Fitting a minibinder to an iron-responsive transcriptional regulator

How does a small protein cover a long, oily surface without stranding the charges along its edges? That is the problem posed by this site on an iron-responsive transcriptional regulator from Planctomycetota. It is mostly helical and rich in leucine and valine, with acidic and basic side chains scattered around it.

Our target, which may be one domain of the regulator, is: MPERFLLQVLRNLVNEGILKSTRGVDGGYRLAKPLAQITMLDVVEAIDGPVQPELPQINGLTPQSQKKLAEVLGDVAADAKKRLAAVTLAQLKPAPNPAANGSKVRRTG

We start from this 92-residue, three-helix binder: DDDDDVDSVDEILLKFAKFLRKKLERKAKDDPEAKPAVKEFSKRFKPVLGLAAGVVAFLIIADRQGEEISESELIAEAKKAADRFSKRFSSS

Predicted complex (target, then binder):
């Protein structure tokens, strides 16, 4: 996974109001809003752009097939948006947590 | 079945990916002319879901710790989670 792409995802998360950058030499981030106000759809759209029906140009498709494709993708996109928007990050557990290496975080217990 | 009673990020995203795949495949069965487009749509969302798993896990950890998160740590954790999700997704 190219680091440059992940940096762009970070910028998108800031632009969408999910993260805010903090001032400092380390270039740190904090959440800009509570997890209960962040949906899975927000994260997916920060990565890939709005989940919407797109008609890829596919060689060999007739106009009728392209119309059916748009309909199928539209139905799937609508369902995807609905399901992703119904999941807030507050509803999720952080599993797996293999290690917060390099940070001060340690499990107590 | 390591996480039988867990609402983990990976588990929810994997269920979502299977749901979308099944829905797309059903549509392609009803209309074979849609198969190439369904295939292209599926290719697009797999890497996105893997990265989303990493980003979401990281955001939840950051919230629990109440700490600022360095850019390099966020990138490292996102890469780890995306790799893990891709392996699970490919073997399913």
């Amino acid at each position: 996974m190219p680091e440059r792409f992940l940096l762009q995802v970070l910028r998108n998360l800031v632009n969408e109001g999910i993260l805010k950058s903090t001032r400092g030499v380390d270039g740190g981030y904090r959440l800009a809003k509570p997890l209960a106000q962040i949906t899975m759809l927000d994260v997916v759209e920060a990565i890939d752009g709005p989940v919407q029906p797109e008609l890829p140009q596919i060689n060999g498709l007739t106009p009728q097939s392209q119309k059916k494709l748009a309909e199928v993708l539209g139905d799937v996109a609508a369902d995807a948006k609905k399901r992703l928007a119904a999941v807030t990050l507050a509803q999720l557990k952080p599993a797996p947590n293999p290690a917060a290496n390099g940070s001060k975080v340690r499990r107590t217990g | 079945d390591d996480d039988d009673d867990v609402d983990s990020v990976d588990e929810i995203l994997l269920k979502f990916a299977k749901f979308l795949r099944k829905k797309l495949e059903r549509k392609a069965k009803d209309d074979p002319e849609a198969k190439p487009a369904v295939k292209e749509f599926s290719k697009r969302f797999k890497p996105v879901l893997g990265l989303a798993a990493g980003v979401v896990a990281f955001l939840i950890i950051a919230d629990r710790q109440g700490e600022e998160i360095s850019e390099s740590e966020l990138i490292a954790e996102a890469k780890k989670a995306a790799d893990r999700f891709s392996k699970r997704f490919s073997s399913s």

Every structure here, and every rise, fall or tie, is a computational estimate rather than a measurement. Each step mutates the binder and compares the result with the parent sequence, the highest-ranking design up to that point.

We begin with Asp4Glu, near the start of the first helix, where the aspartate has no lasting contact with the target. The ranking stays level. Glutamate finds no partner either, and the loss of a distant salt bridge, from binder Glu68 to target Arg30, carries no evident cost. The parent sequence stays.

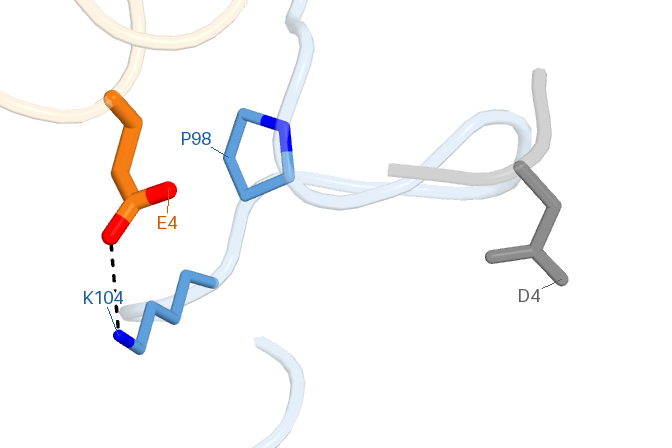
Asp4Glu near target Pro98 and Lys104, with the old binder laid onto the new pose and, as in all close-ups, the old side chain gray, the new one orange and target residues blue. Only one of the repeated predictions is pictured each time, with dashes for its possible hydrogen bonds; a bond that most other predictions lack is treated as absent in the text.

Next comes Phe19Tyr+Val56Leu. In the first helix, Phe19 lies against target Asp79 and Arg83; in the second, Val56 sits among target Met40, Val43 and Leu89. The pair ranks lower and is dropped. No reliable bound structure emerges. Leucine may crowd a space suited to valine, but we cannot separate its effect from the tyrosine's.

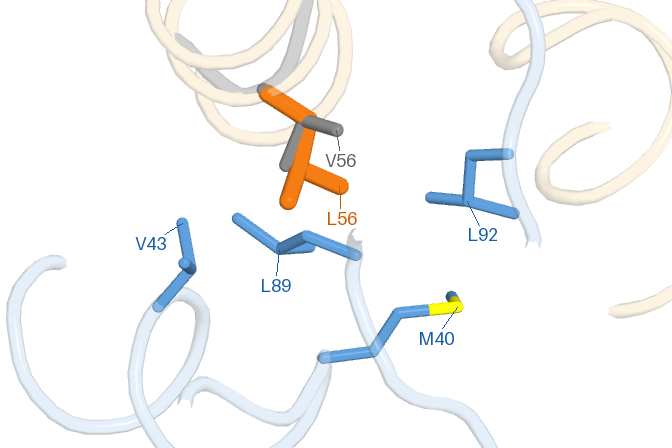
Val56Leu with target Met40, Val43, Leu89 and Leu92.

Glu33Asp shortens a side chain at the start of the second helix that hydrogen-bonds to target Ser65. It ties with the parent sequence, which we keep. Aspartate makes the same bond, so either acid seems able to reach.

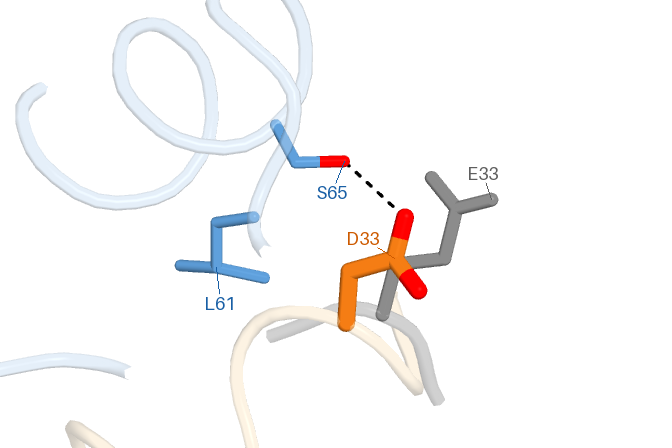
Glu33Asp with target Leu61 and Ser65.

Further along that helix, Val38Ala trims a residue with no regular partner on the target. The ranking holds, and so does the parent sequence. Alanine is equally uninvolved, though binder Leu20 now touches target Val76.

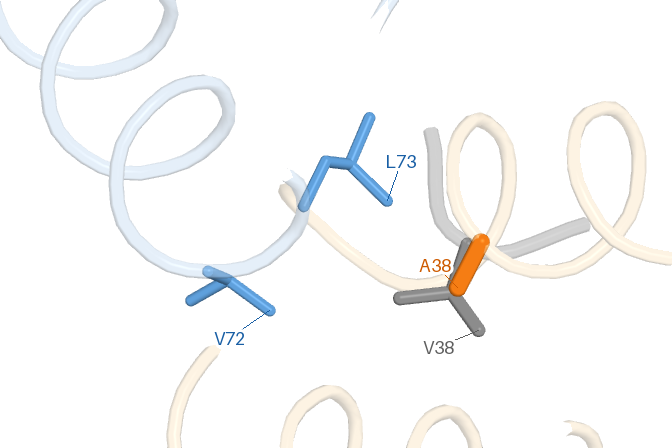
Val38Ala with target Val72 and Leu73.

Now consider Leu59Arg+Lys80Phe. Leu59, in the second helix, nestles against target Leu19, Leu31 and Leu89, while Lys80, in the third, stays clear of the interface. This variant ranks lower, and we leave it behind. Its placement on the target is uncertain. Burying a charge among leucines is a plausible cause, although the phenylalanine may contribute.

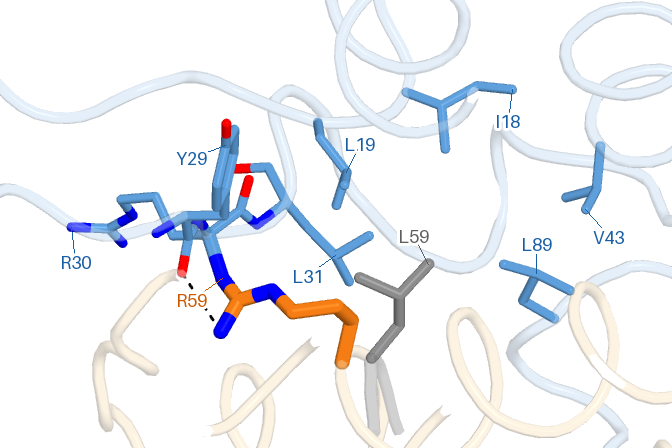
Leu59Arg with target Ile18, Leu19, Tyr29, Leu31 and Leu89.

Leu59Trp+Glu71Trp changes the same leucine along with a third-helix glutamate that touches target Leu7 and Leu10 and hydrogen-bonds to target Tyr29. The design ranks far lower and is discarded. Again there is no trustworthy complex to inspect. The large indole rings may not fit, but neither can be blamed individually.

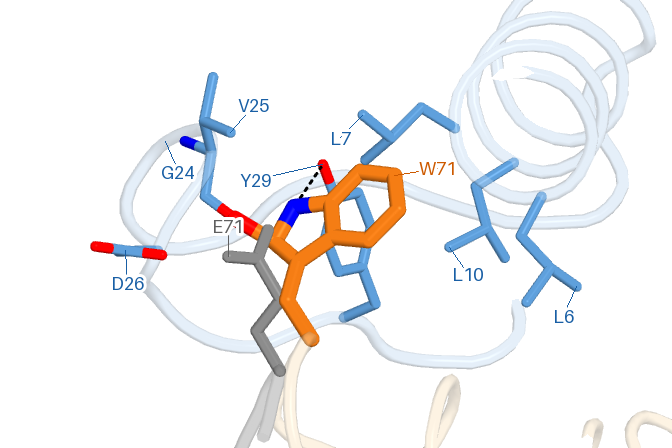
Glu71Trp with target Leu6, Leu7, Leu10 and Tyr29.

Phe19Gly removes the ring that rests on target Asp79 and Arg83. The rank is essentially unchanged, and the parent sequence stands. Glycine loses those contacts; elsewhere, binder Leu20 picks up target Val76 and binder Glu68 loses its salt bridge. A ring lying over charged residues apparently adds little here.

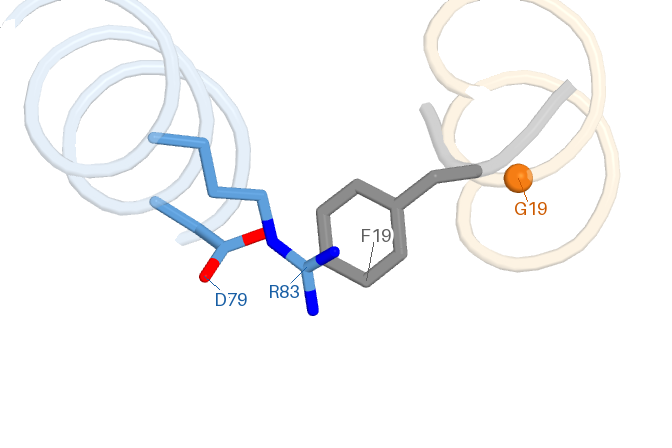
Phe19Gly with target Asp79 and Arg83.

Glu73Asp+Arg84Asp alters third-helix positions that do not engage the target. The result is another tie, so neither is retained. The aspartates remain unengaged, and shifts elsewhere, including a backbone hydrogen bond between binder Val9 and target Lys93, bring no net advantage.

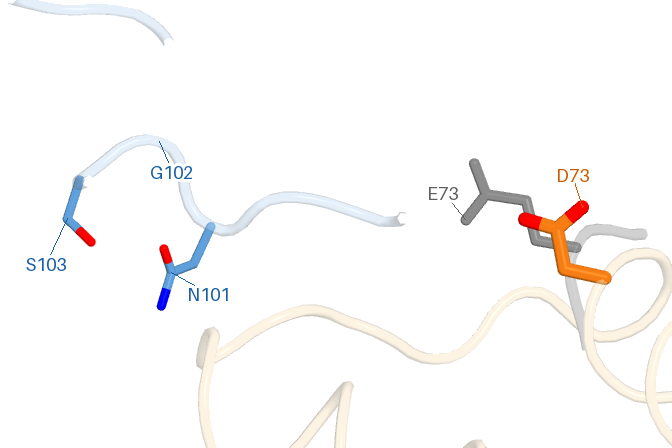
Glu73Asp with target Asn101, Gly102 and Ser103.

Phe16Tyr adds a hydroxyl to a first-helix ring that meets target Ala80, Arg83 and Leu84. Tyrosine ranks lower, so phenylalanine stays. The new ring keeps Arg83 and Leu84 but loses Ala80. Probably the hydroxyl, which needs room and a hydrogen-bond partner, unseats it from this largely nonpolar spot.

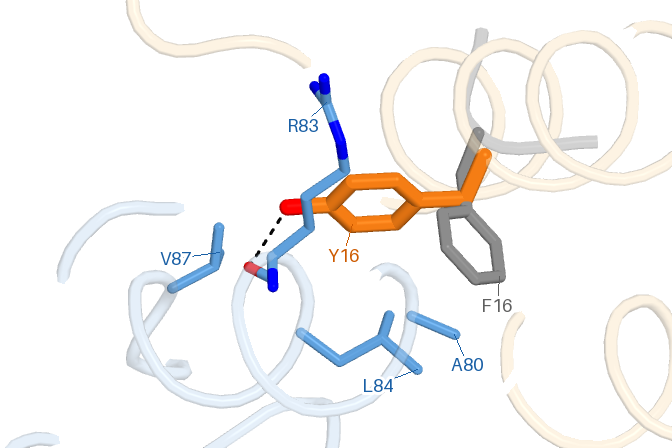
Phe16Tyr with target Ala80, Arg83, Leu84 and Val87.

In the second helix, Val55Asp replaces a side chain that leans on target Val43. We get a lower rank and keep the valine. The complex can no longer be modelled with confidence. The likely reason is the cost of stripping water from a carboxylate when the surface opposite offers nothing in exchange.

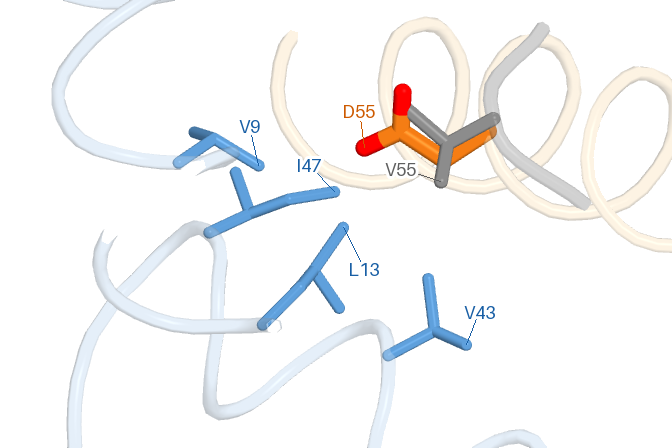
Val55Asp with target Val9, Leu13, Val43 and Ile47.

Back in the first helix, Ile12Trp enlarges a residue that touches target Leu92. This design ranks higher and becomes the parent sequence. Tryptophan keeps Leu92 and spreads across target Met40, Arg83, Leu84 and Val87, while binder Glu68 loses its salt bridge. The indole appears to fill a broad hydrophobic hollow that isoleucine left partly empty.

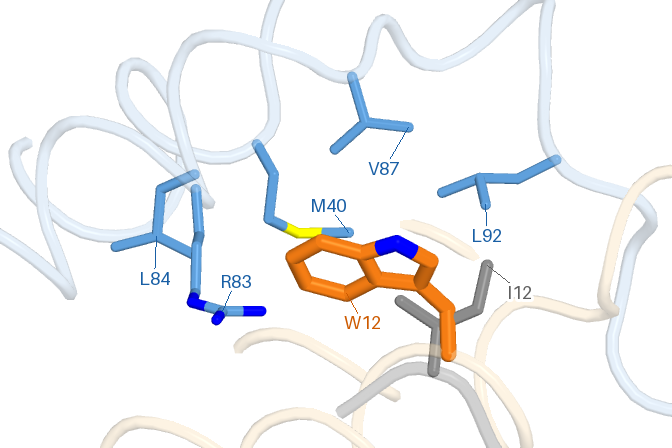
Ile12Trp with target Met40, Arg83, Leu84, Val87 and Leu92.

Ala34Leu sits early in the second helix, where alanine only grazes target Leu69. Leucine ranks higher, and we carry it forward alongside Trp12. It reaches target Ser65, Lys68 and Leu69. Presumably it closes a gap, pairing with the leucine and the hydrocarbon stem of the lysine.

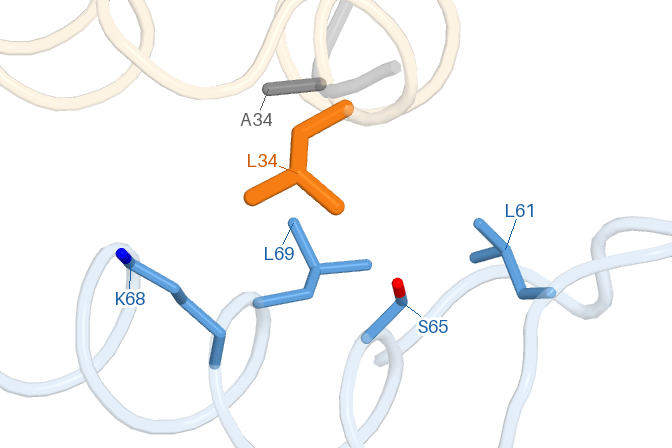
Ala34Leu with target Leu61, Ser65, Lys68 and Leu69.

Ile69Lys takes us to the loop before the third helix, where the binder's backbone hydrogen-bonds to the backbone of target Tyr29. The ranking does not move appreciably, and isoleucine stays. The bond survives, as we might expect when the side chain takes no part in it.

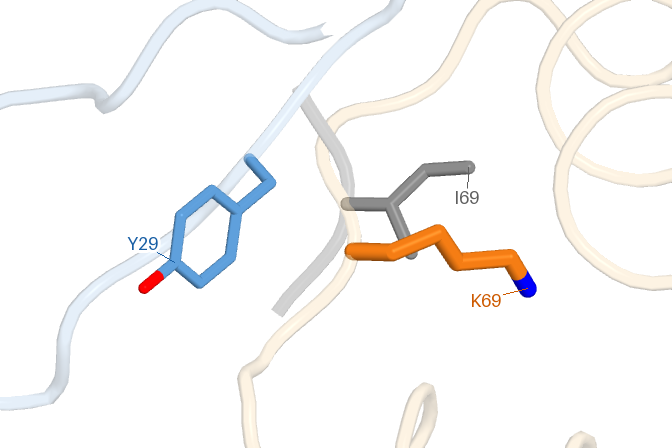
Ile69Lys with target Tyr29.

Ile69Val puts a smaller branched residue at that same backbone link. It also ranks level and is not adopted. The bond to target Tyr29 persists with all three side chains, suggesting that main-chain position is what counts.

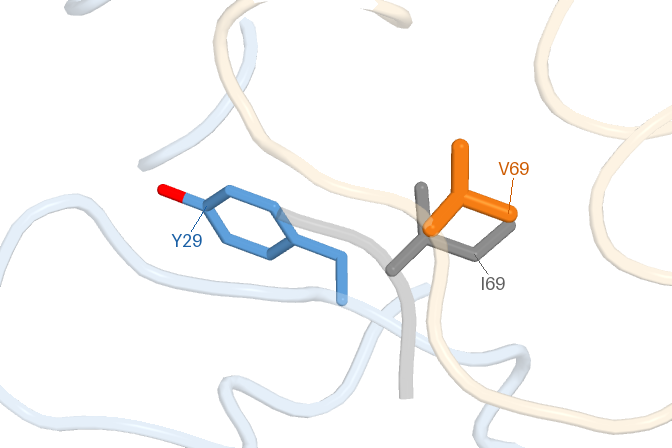
Ile69Val with target Tyr29.

Ala37Lys lengthens a second-helix residue that now touches target Ile58 and Leu69. There is no clear change in rank, so the parent sequence remains. Lysine trades those neighbors for target Leu61, and binder Lys79 loses a salt bridge to target Glu3. The long side chain may simply turn toward solvent.

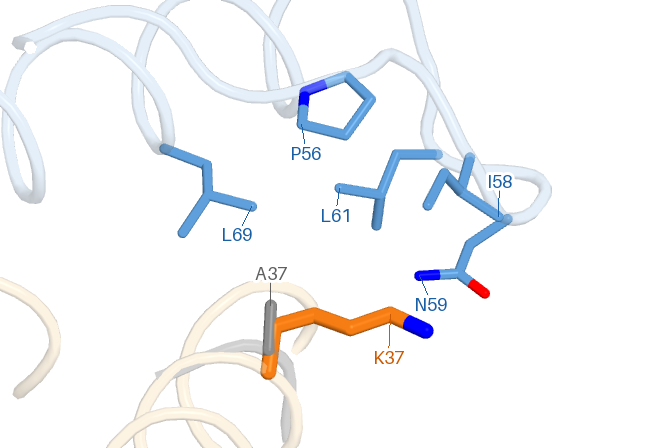
Ala37Lys with target Pro56, Ile58, Leu61 and Leu69.

Glu71Leu replaces the glutamate that touches target Leu7 and hydrogen-bonds to target Tyr29. The two versions rank about equally, and we keep glutamate. Leucine contacts both residues without that bond, while binder Glu68 gains one to the backbone of target Gly28. The glutamate's bond looks dispensable, perhaps because nonpolar contact compensates.

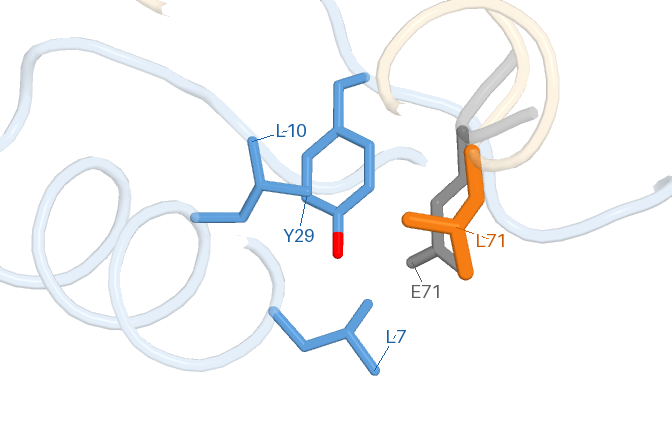
Glu71Leu with target Leu7, Leu10 and Tyr29.

Val6Ile+Ala28Leu changes both ends of the first helix. Val6 just brushes target Gln91 and Lys93, and Ala28 has no consistent contact. Together they rank higher, giving us a new parent sequence. Ile6 does not engage the target, whereas Leu28 meets target Val72. Binder Leu34 also gains target Leu61, and binder Phe41 gains target Val76. Tighter hydrophobic packing in this region is a reasonable explanation, but neither mutation is tested alone.

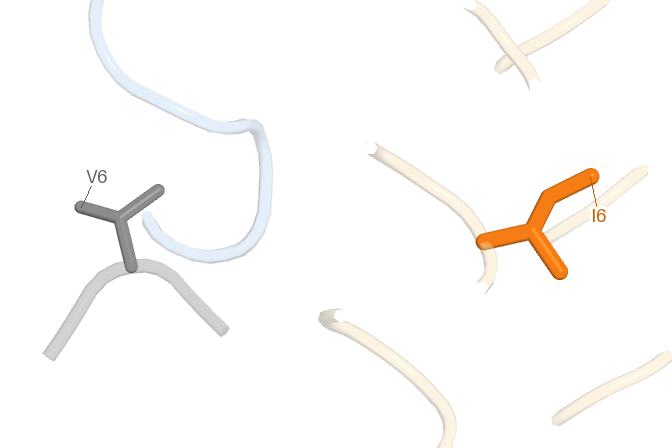
Val6Ile, with the old binder laid onto the new pose and no target residue close enough to draw.

Asp4Glu returns in this new background, where the aspartate skims target Pro94. The rank is much the same, and aspartate stays. Glutamate makes only glancing contact with target Pro94 and Ala100, probably too little to matter.

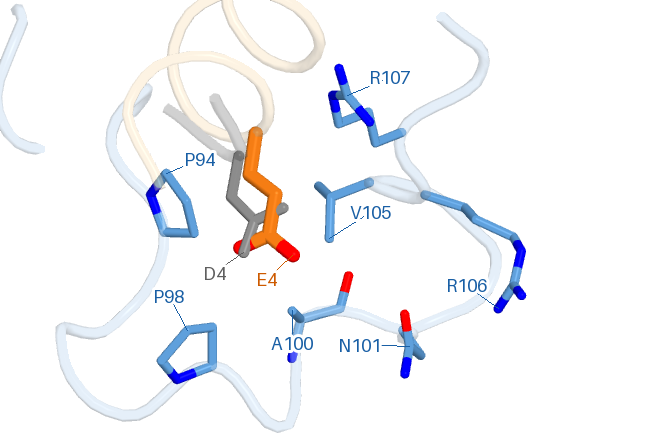
Asp4Glu with target Pro94, Pro98 and Ala100.

Lys27Arg changes a first-helix residue that lies against target Val72 and forms a salt bridge with target Asp75. It ranks alongside the parent sequence without displacing it. Arginine preserves both interactions, so either long, positive side chain seems to serve.

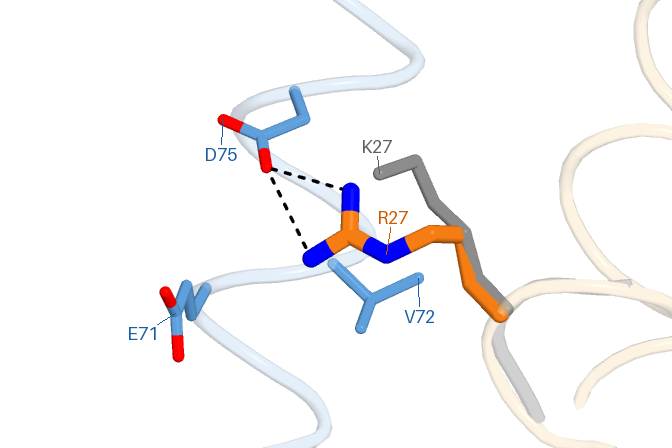
Lys27Arg with target Glu71, Val72 and Asp75.

The best design overall therefore carries Val6Ile+Ile12Trp+Ala28Leu+Ala34Leu. It ranks far higher than the starting binder, and its interface is predicted with confidence.

Its sequence is: DDDDDIDSVDEWLLKFAKFLRKKLERKLKDDPELKPAVKEFSKRFKPVLGLAAGVVAFLIIADRQGEEISESELIAEAKKAADRFSKRFSSS

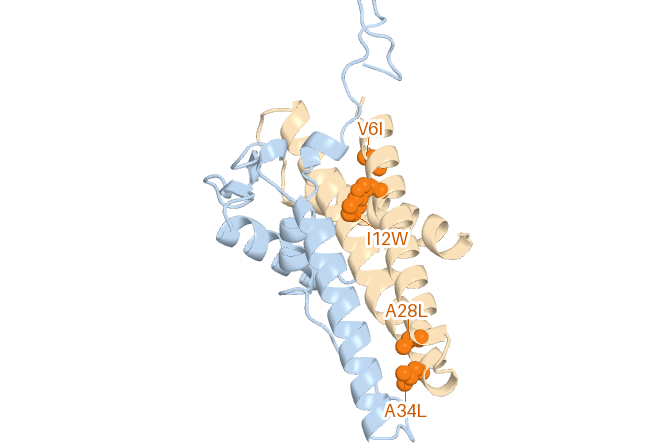
The final complex, with the target pale blue, the binder pale orange and the side chains that differ from the start as orange spheres.

So what does this target want? The predictions favor hydrophobic bulk where there is room for it: tryptophan at binder position 12, facing target Met40, Leu84, Val87 and Leu92, and leucine at 34, facing target Lys68 and Leu69. Leucine at 28, against target Val72, is favored in combination with Ile6.

They also favor keeping the established nonpolar contacts, with phenylalanine at binder position 16 and valine at 55. A hydroxyl on the first or a negative charge at the second is best avoided. Binder Val56 and Leu59 are worth preserving too, though the evidence against larger or charged replacements comes only from paired mutations.

Around that core, the models allow more freedom. Either acid at binder position 33 reaches target Ser65, lysine or arginine at 27 pairs with target Asp75, and position 69 holds target Tyr29 through its backbone. Changes at positions that miss the target generally leave the ranking level. The predicted gains come from filling the remaining hydrophobic space while keeping unpaired polar groups out of it.